# A nanobody on the helix and strand surface of YgiN

The binder covers a surface near the C-terminal end of its target, the quinol monooxygenase YgiN from Actinomycetes. There a helical stretch carrying arginines and nonpolar side chains leads into a β strand. The binder is a nanobody, with three variable loops, CDR1 to CDR3, on a supporting framework.

Target sequence: MNDTSGRHYLVLAEYLPEEGRTAEVLALLGELAEASRAEPGNLGYRFHRDAERPDRILIVEHYTDAAAFQAHRDSEHFRRIGAGRILPLLAERTVTAYEGPV

Starting nanobody: QVQLQESGGGLVQAGGSLRLSCAASGSKFSIVVMGWYRQAPGKEREFVAGIIDDGFTNYADSVKGRFTISRDNDTVYLQMNSLKPEDTAVYYCAAVFLLSGGPDKIRKYWGQGTQVTVSS

Every structure and binding effect here is predicted by computer; none is measured at the bench. Numbering runs sequentially along each chain rather than following an antibody scheme. Each step makes substitutions in the nanobody and is compared with the parent sequence, the best design up to that point.

## CDR3 and the proline patch

Step 1. In CDR3, Leu98 grazes target Arg93, while Ile106 rests against target Leu90 and Arg93 and forms a backbone hydrogen bond with the latter. What follows from Leu98 to Phe with Ile106 to Leu?

Prediction: Computed binding goes down, and the parent sequence stays. The model cannot place this variant reliably, and either substitution could be responsible.

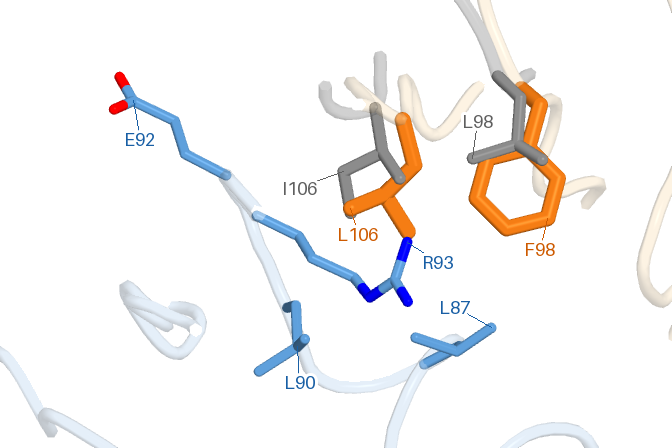
Leu98 to Phe and Ile106 to Leu near target Leu87, Leu90, Glu92 and Arg93, with old side chains gray, new ones orange and target residues blue. Each close-up shows one of several predicted models, with close polar atoms joined by dashes; some don't hold up in repeat predictions, and the text doesn't count them.

Step 2. Val33 in CDR1 lies against target Pro88. How does Val33 to Leu fare?

Prediction: A predicted loss, so valine remains. No dependable binding position emerges; leucine's longer, branched shape may fit poorly beside the proline.

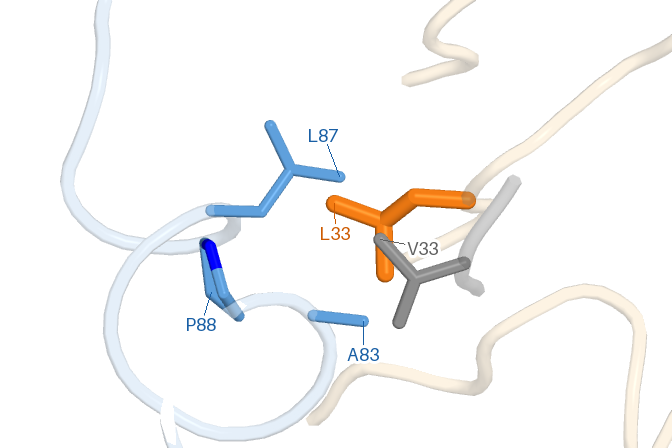
Val33 to Leu near target Ala83, Leu87 and Pro88.

Step 3. Besides Val33 on target Pro88, CDR2's Phe56 meets target Glu76, Arg79 and Arg80, and CDR3's Pro103 meets target Thr94. What about Val33 to Gly, Phe56 to Pro and Pro103 to Lys?

Prediction: Computed binding goes down, the complex is uncertain, and the variant is dropped. Removing a side chain, shrinking another and freeing a constrained backbone could each contribute.

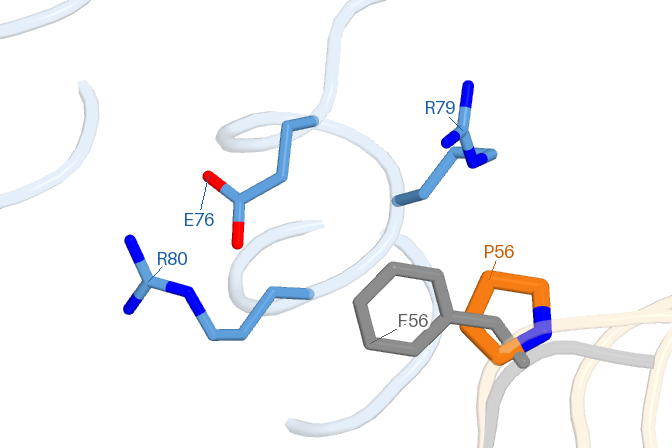
Phe56 to Pro near target Glu76, Arg79 and Arg80, with the variant laid onto the earlier design's pose.

Step 4. What does Val33 to Phe do at the contact with target Pro88?

Prediction: Computed binding goes up, and this becomes the parent sequence. Phe33 still touches target Pro88, while nanobody Lys108 stops packing against target Glu18. A flat aromatic face often stacks well on a proline ring, which may explain why phenylalanine helps where leucine does not.

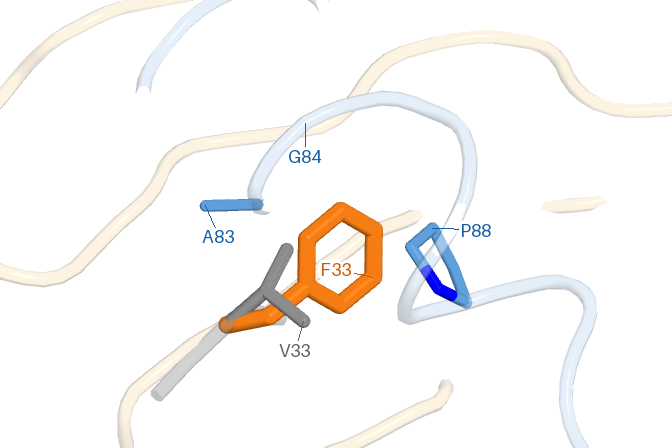
Val33 to Phe near target Ala83, Gly84 and Pro88.

Step 5. Phe33 covers target Pro88, and CDR3's Pro103 and Lys105 both touch target Thr94. What comes of Phe33 to Leu, Pro103 to Thr and Lys105 to Phe?

Prediction: A large predicted loss, with no trustworthy placement, leaves the parent sequence in place. Giving up the ring at position 33 plausibly contributes, but the effects cannot be separated.

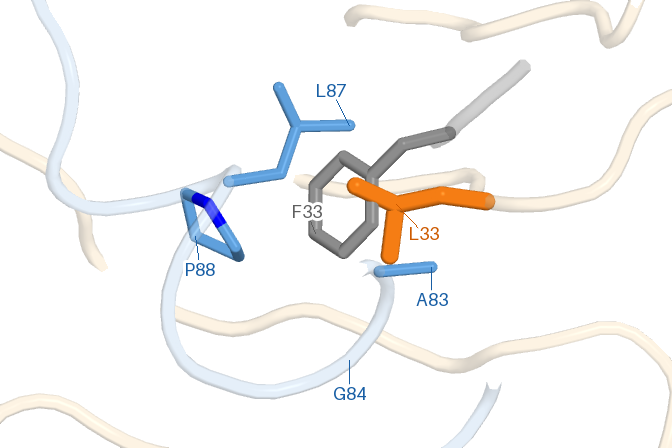
Phe33 to Leu near target Ala83, Gly84, Leu87 and Pro88.

## CDR2 on the helix, CDR3 on the strand

Step 6. Asn58 in CDR2 hydrogen-bonds to the backbone of target Arg80. What is the effect of Asn58 to Thr?

Prediction: Computed binding goes down, and asparagine stays. Thr58 only skims target Gly84 and Arg85, probably because its shorter side chain cannot reach the same backbone partner.

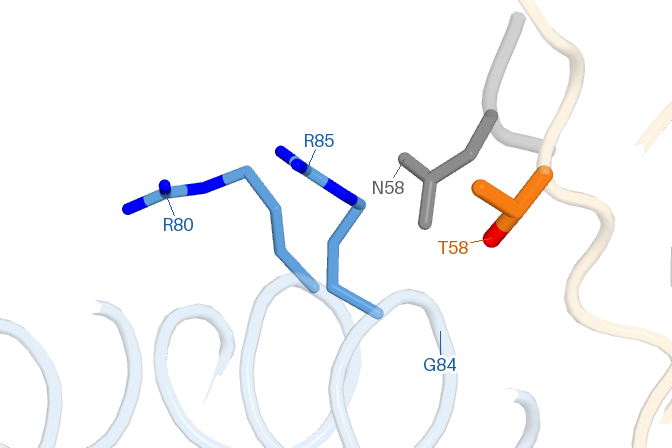
Asn58 to Thr near target Arg80, Gly84 and Arg85.

Step 7. Phe56 now leans on target Arg80. Ile106 touches target Leu87, Glu92 and Arg93, pairing with the Arg93 backbone. How do Phe56 to Leu and Ile106 to Leu fare?

Prediction: Computed binding goes down sharply, and neither is kept. Both are conservative hydrophobic swaps, and without a reliable model of the complex, the size of the loss is unexplained.

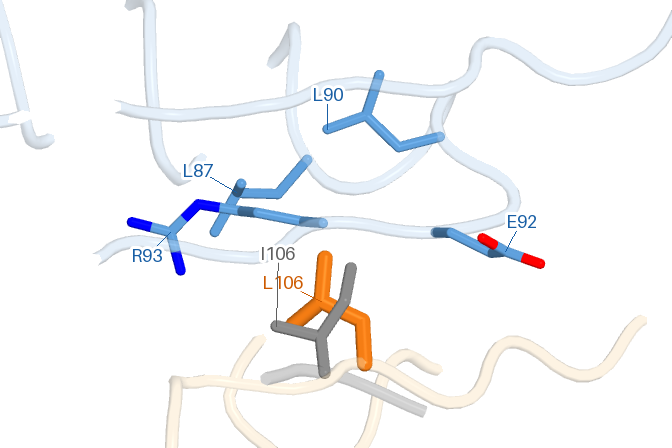
Ile106 to Leu near target Leu87, Leu90, Glu92 and Arg93.

Step 8. Phe56 and Asn58 both engage target Arg80. CDR3's Asp104 forms a salt bridge with target Arg73 and a backbone hydrogen bond with target Val95. What happens with Phe56 to Leu, Asn58 to Ser and Asp104 to Gly?

Prediction: The predicted loss is large, and the parent sequence holds. The binding position is unresolved. Glycine cannot form the salt bridge, though that may be only part of the cost.

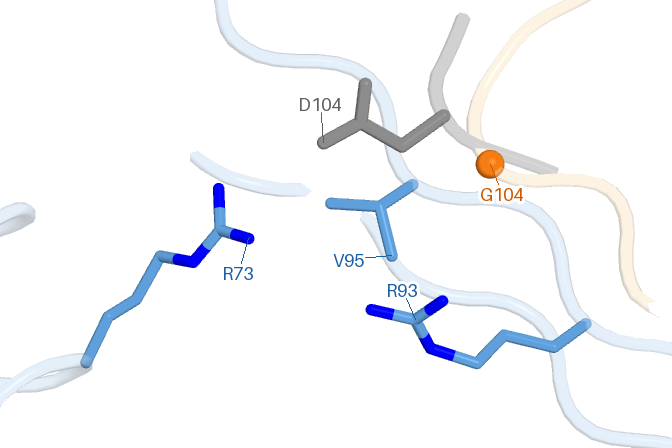
Asp104 to Gly near target Arg73, Arg93 and Val95.

Step 9. With Phe56 against target Arg80 and Pro103 against target Thr94, what do Phe56 to Leu and Pro103 to Thr bring?

Prediction: Computed binding is about level, so the parent sequence is retained. Leu56 reaches target Arg79 and Arg80. Thr103, whose backbone has the NH that proline lacks, bonds to the backbone of target Val95, while nanobody Asp104 loses its own bond there. The exchanges may roughly cancel.

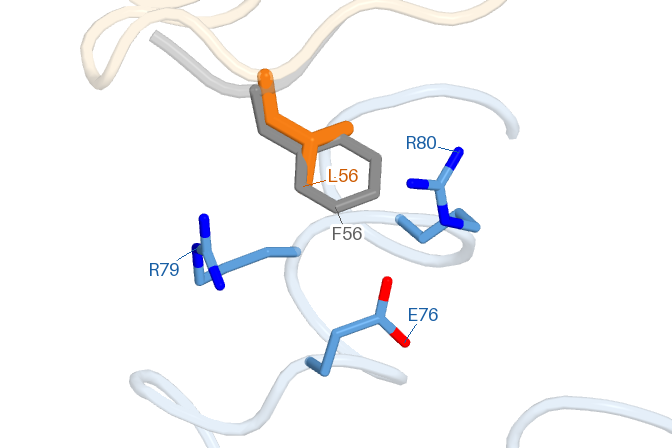
Phe56 to Leu near target Glu76, Arg79 and Arg80.

## Along the strand edge

Step 10. Ile106 touches target Leu87, Glu92 and Arg93 and holds the backbone bond to Arg93. What does Ile106 to Leu do alone?

Prediction: A predicted loss keeps isoleucine in place. Leu106 still touches target Leu87 and Arg93, and nanobody Lys108 regains its packing against target Glu18, but the Glu92 contact and the backbone bond disappear. In this setting, leucine seems to disturb the strand pairing.

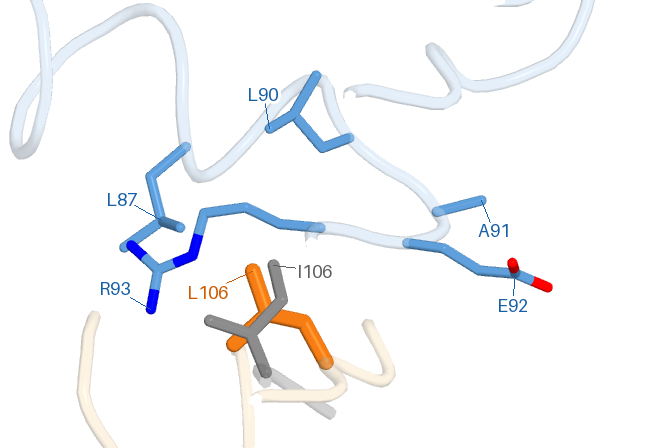
Ile106 to Leu near target Leu87, Leu90, Ala91, Glu92 and Arg93.

Step 11. CDR2's Asp54 forms a salt bridge with target Arg79, Leu98 grazes target Arg93, and Asp104 engages target Arg73 and Val95. What follows from Asp54 to Gly, Leu98 to Ile and Asp104 to Glu?

Prediction: Computed binding goes down, and all are discarded. Gly54 has no lasting partner, and Ile98 only brushes target Leu87 and Arg93. Glu104 bridges target Arg73 and Arg93 but loses the Val95 backbone bond. Nanobody Lys105 and Ile106 also let go of target Thr94 and Leu87, respectively. The added charge pair apparently cannot offset these losses.

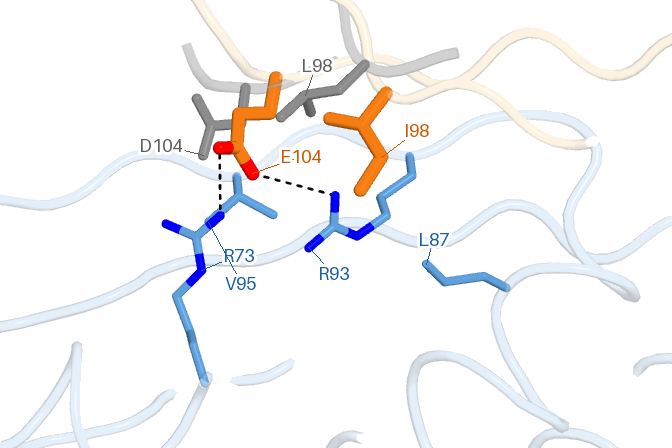
Asp104 to Glu and Leu98 to Ile near target Arg73, Leu87, Arg93 and Val95.

Step 12. Phe56 and Asn58 meet target Arg80, and Pro103 meets target Thr94. How does the set Phe56 to Leu, Asn58 to Ser and Pro103 to Thr fare?

Prediction: It gives a predicted loss and is not carried forward. Leu56 touches target Arg79 and Arg80, but Ser58 and Thr103 make only faint contacts. CDR3 loses its backbone bonds to target Val95 and Arg93, along with Lys105's contact with target Thr94. Only Ser58 distinguishes this variant from step 9, suggesting that the asparagine helps steady the wider interface.

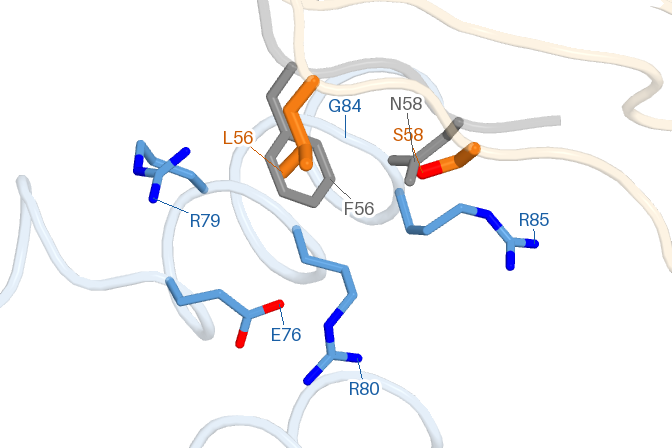
Phe56 to Leu and Asn58 to Ser near target Glu76, Arg79, Arg80, Gly84 and Arg85.

Step 13. Lys105 lies against target Thr94. What does Lys105 to Phe do by itself?

Prediction: Computed binding goes down steeply, so lysine stays. The model finds no convincing complex. A rigid, nonpolar ring may suit this polar spot less than a flexible, charged chain does. This substitution could also account for much of step 5's loss.

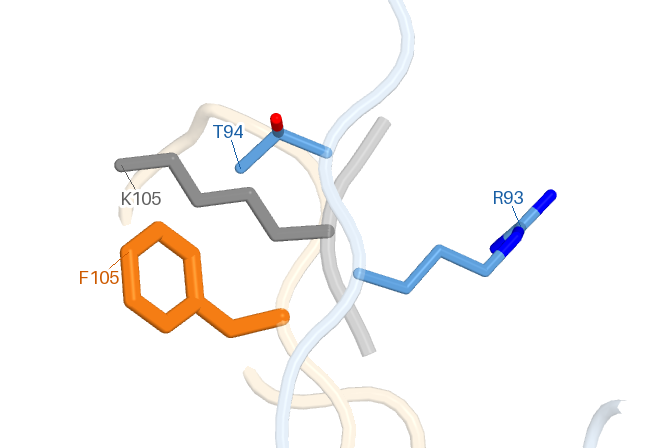
Lys105 to Phe near target Arg93 and Thr94.

Step 14. Pro103 also rests on target Thr94. What about Pro103 to Thr alone?

Prediction: The result is a predicted loss, and proline remains. Thr103 hovers lightly over target Thr94, Val95 and Thr96. Proline may offer firmer packing and help hold the loop's shape.

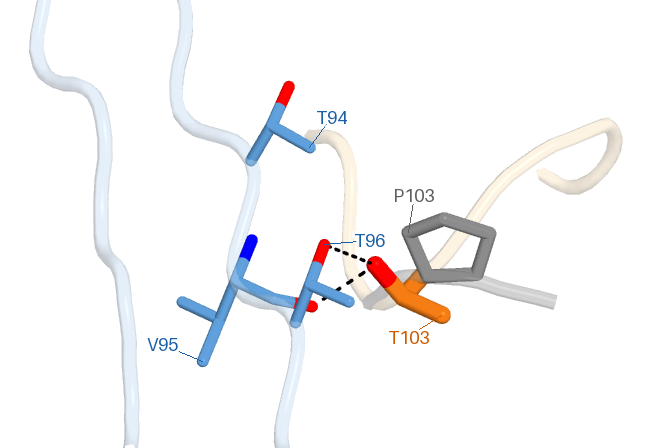
Pro103 to Thr near target Thr94, Val95 and Thr96.

## The helical face and neighboring loops

Step 15. CDR2's Ile52 touches target Arg79 and Ala83, and CDR3's Val96 touches target Leu87. What comes of Ile52 to Leu with Val96 to Thr?

Prediction: Computed binding goes up, and both enter the parent sequence. Leu52 keeps only target Ala83, and the nanobody's Thr96 has no persistent contact. Elsewhere, nanobody Phe33 gains target Leu87, framework Phe47 gains target Pro88, and Arg107 gains target Glu92. Nanobody Phe56 and Asn58 loosen from target Arg80, and Lys105 from target Thr94. The binder seems to settle differently on the nonpolar patch, though neither substitution can be credited alone.

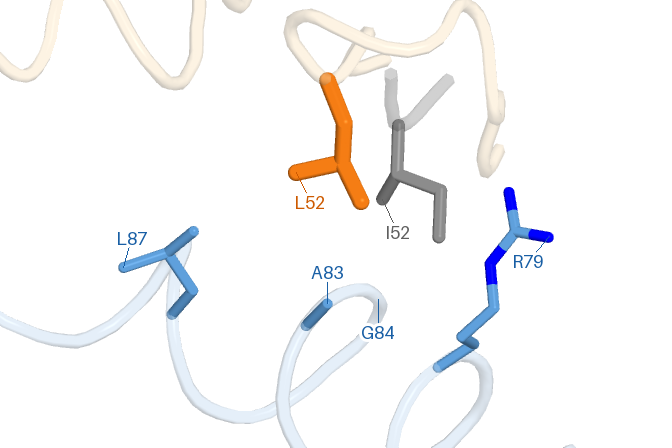
Ile52 to Leu near target Arg79, Ala83, Gly84 and Leu87.

Step 16. Ile106 now engages just target Arg93, through packing and the backbone bond. How does Ile106 to Leu fare in this parent sequence?

Prediction: A predicted gain makes this the new parent sequence. Leu106 preserves both interactions, so the contacts do not explain the improvement. Unlike in step 10, the backbone bond survives, suggesting that this swap's effect depends on its surroundings.

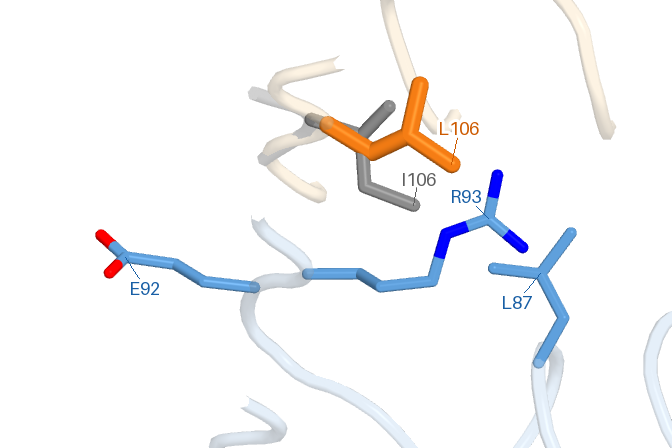
Ile106 to Leu near target Leu87, Glu92 and Arg93.

Step 17. Asn58 now hydrogen-bonds to the backbone of target Gly84. What does Asn58 to Thr do here?

Prediction: Computed binding is essentially unchanged, and asparagine is kept. Thr58 makes the same bond and nestles against target Gly84, while nanobody Arg107 loses target Glu92. Threonine can apparently reach this backbone partner, unlike the one in step 6.

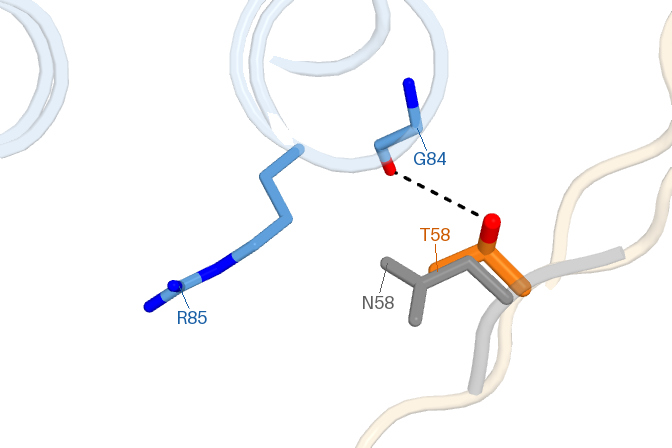
Asn58 to Thr near target Gly84 and Arg85.

Step 18. Asp104 still pairs with target Arg73 and the backbone of target Val95. What follows from Asp104 to Gly alone?

Prediction: Computed binding goes down, so aspartate stays. Gly104 keeps the backbone bond but loses the salt bridge. Nanobody Pro103 gains target Val95, and framework Tyr37 slips off target Pro88. The missing charge is the likeliest cause, perhaps with added loop flexibility.

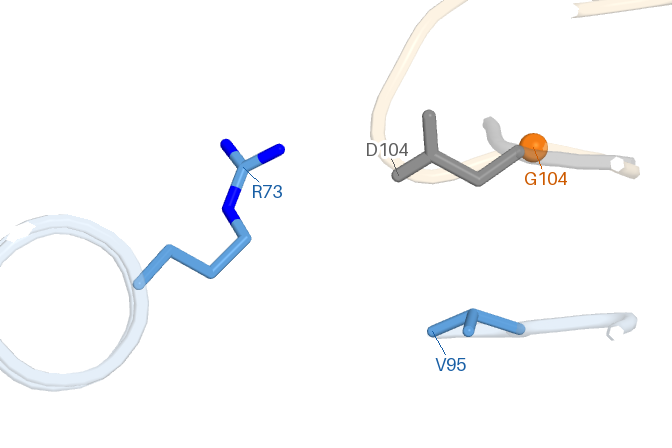
Asp104 to Gly near target Arg73 and Val95.

Step 19. CDR1's Ser30 and CDR3's Gly102 have no regular target partners, and Phe56 only skims target Arg79, Arg80 and Gly84. What about Ser30 to Pro, Phe56 to Leu and Gly102 to Ala?

Prediction: Together they give a predicted gain and are carried forward. Leu56 settles against target Arg79, while Pro30 and Ala102 still lack lasting contacts. Nanobody Asp104 adds a salt bridge to target Arg93, and Lys105 regains target Thr94; Tyr37 and Arg107 lose packing against target Pro88 and Glu92, respectively. Proline and alanine may stiffen their loops, but no substitution's share is isolated.

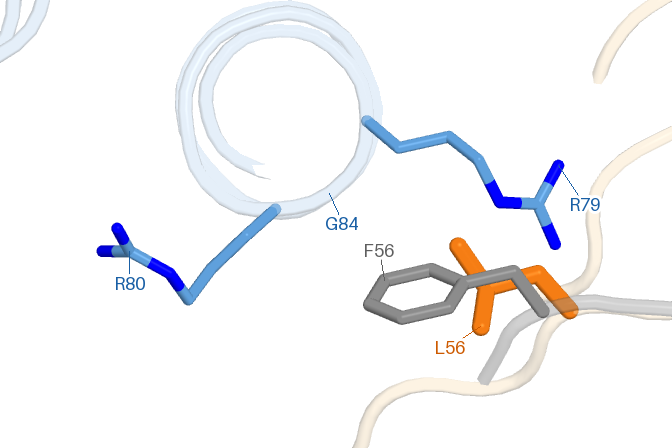
Phe56 to Leu near target Arg79, Arg80 and Gly84.

## The whole interface

The best design overall comes from step 19. It carries Ser30 to Pro, Val33 to Phe, Ile52 to Leu, Phe56 to Leu, Val96 to Thr, Gly102 to Ala and Ile106 to Leu. Its predicted gain over the start is large, and its interface is modelled with confidence.

Final nanobody: QVQLQESGGGLVQAGGSLRLSCAASGSKFPIVFMGWYRQAPGKEREFVAGILDDGLTNYADSVKGRFTISRDNDTVYLQMNSLKPEDTAVYYCAATFLLSGAPDKLRKYWGQGTQVTVSS

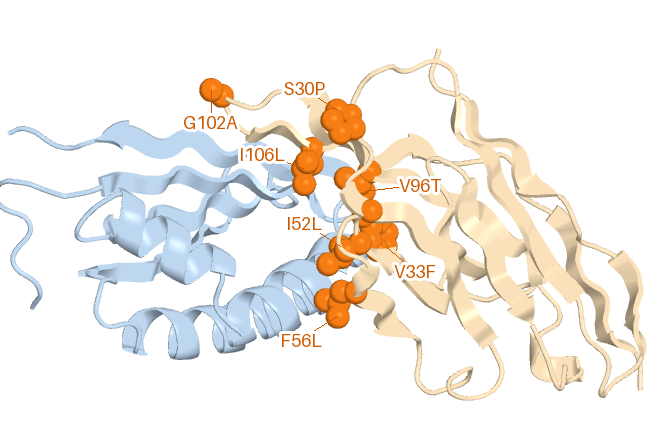
The whole final complex, with the target pale blue, the nanobody pale orange and side chains that differ from the start as orange spheres.

On the nonpolar patch at target Leu87 and Pro88, the predictions favor an aromatic ring at nanobody position 33, with framework Phe47 alongside. Nanobody Leu52 and Leu56 cover target Ala83 and Arg79, though each is adopted only in combination. At position 58, a polar side chain that reaches the helix backbone is favored.

Along the strand, the predictions favor backbone pairing of nanobody positions 104 and 106 with target Val95 and Arg93, with Pro103 and Lys105 beside target Thr94. The choice of isoleucine or leucine at 106 depends on the rest of the design.

Complementary charges surround these contacts. Nanobody Asp54 meets target Arg79, and Asp104 meets target Arg73 and Arg93. Nanobody Arg107 and Lys108 form salt bridges with target Glu92 and Glu18 in the final model, although neither position is varied.

The predictions argue against leucine at nanobody position 33, threonine alone at 103, glycine at 104, phenylalanine at 105, and substitutions that leave CDR3 unpaired from the target's strand.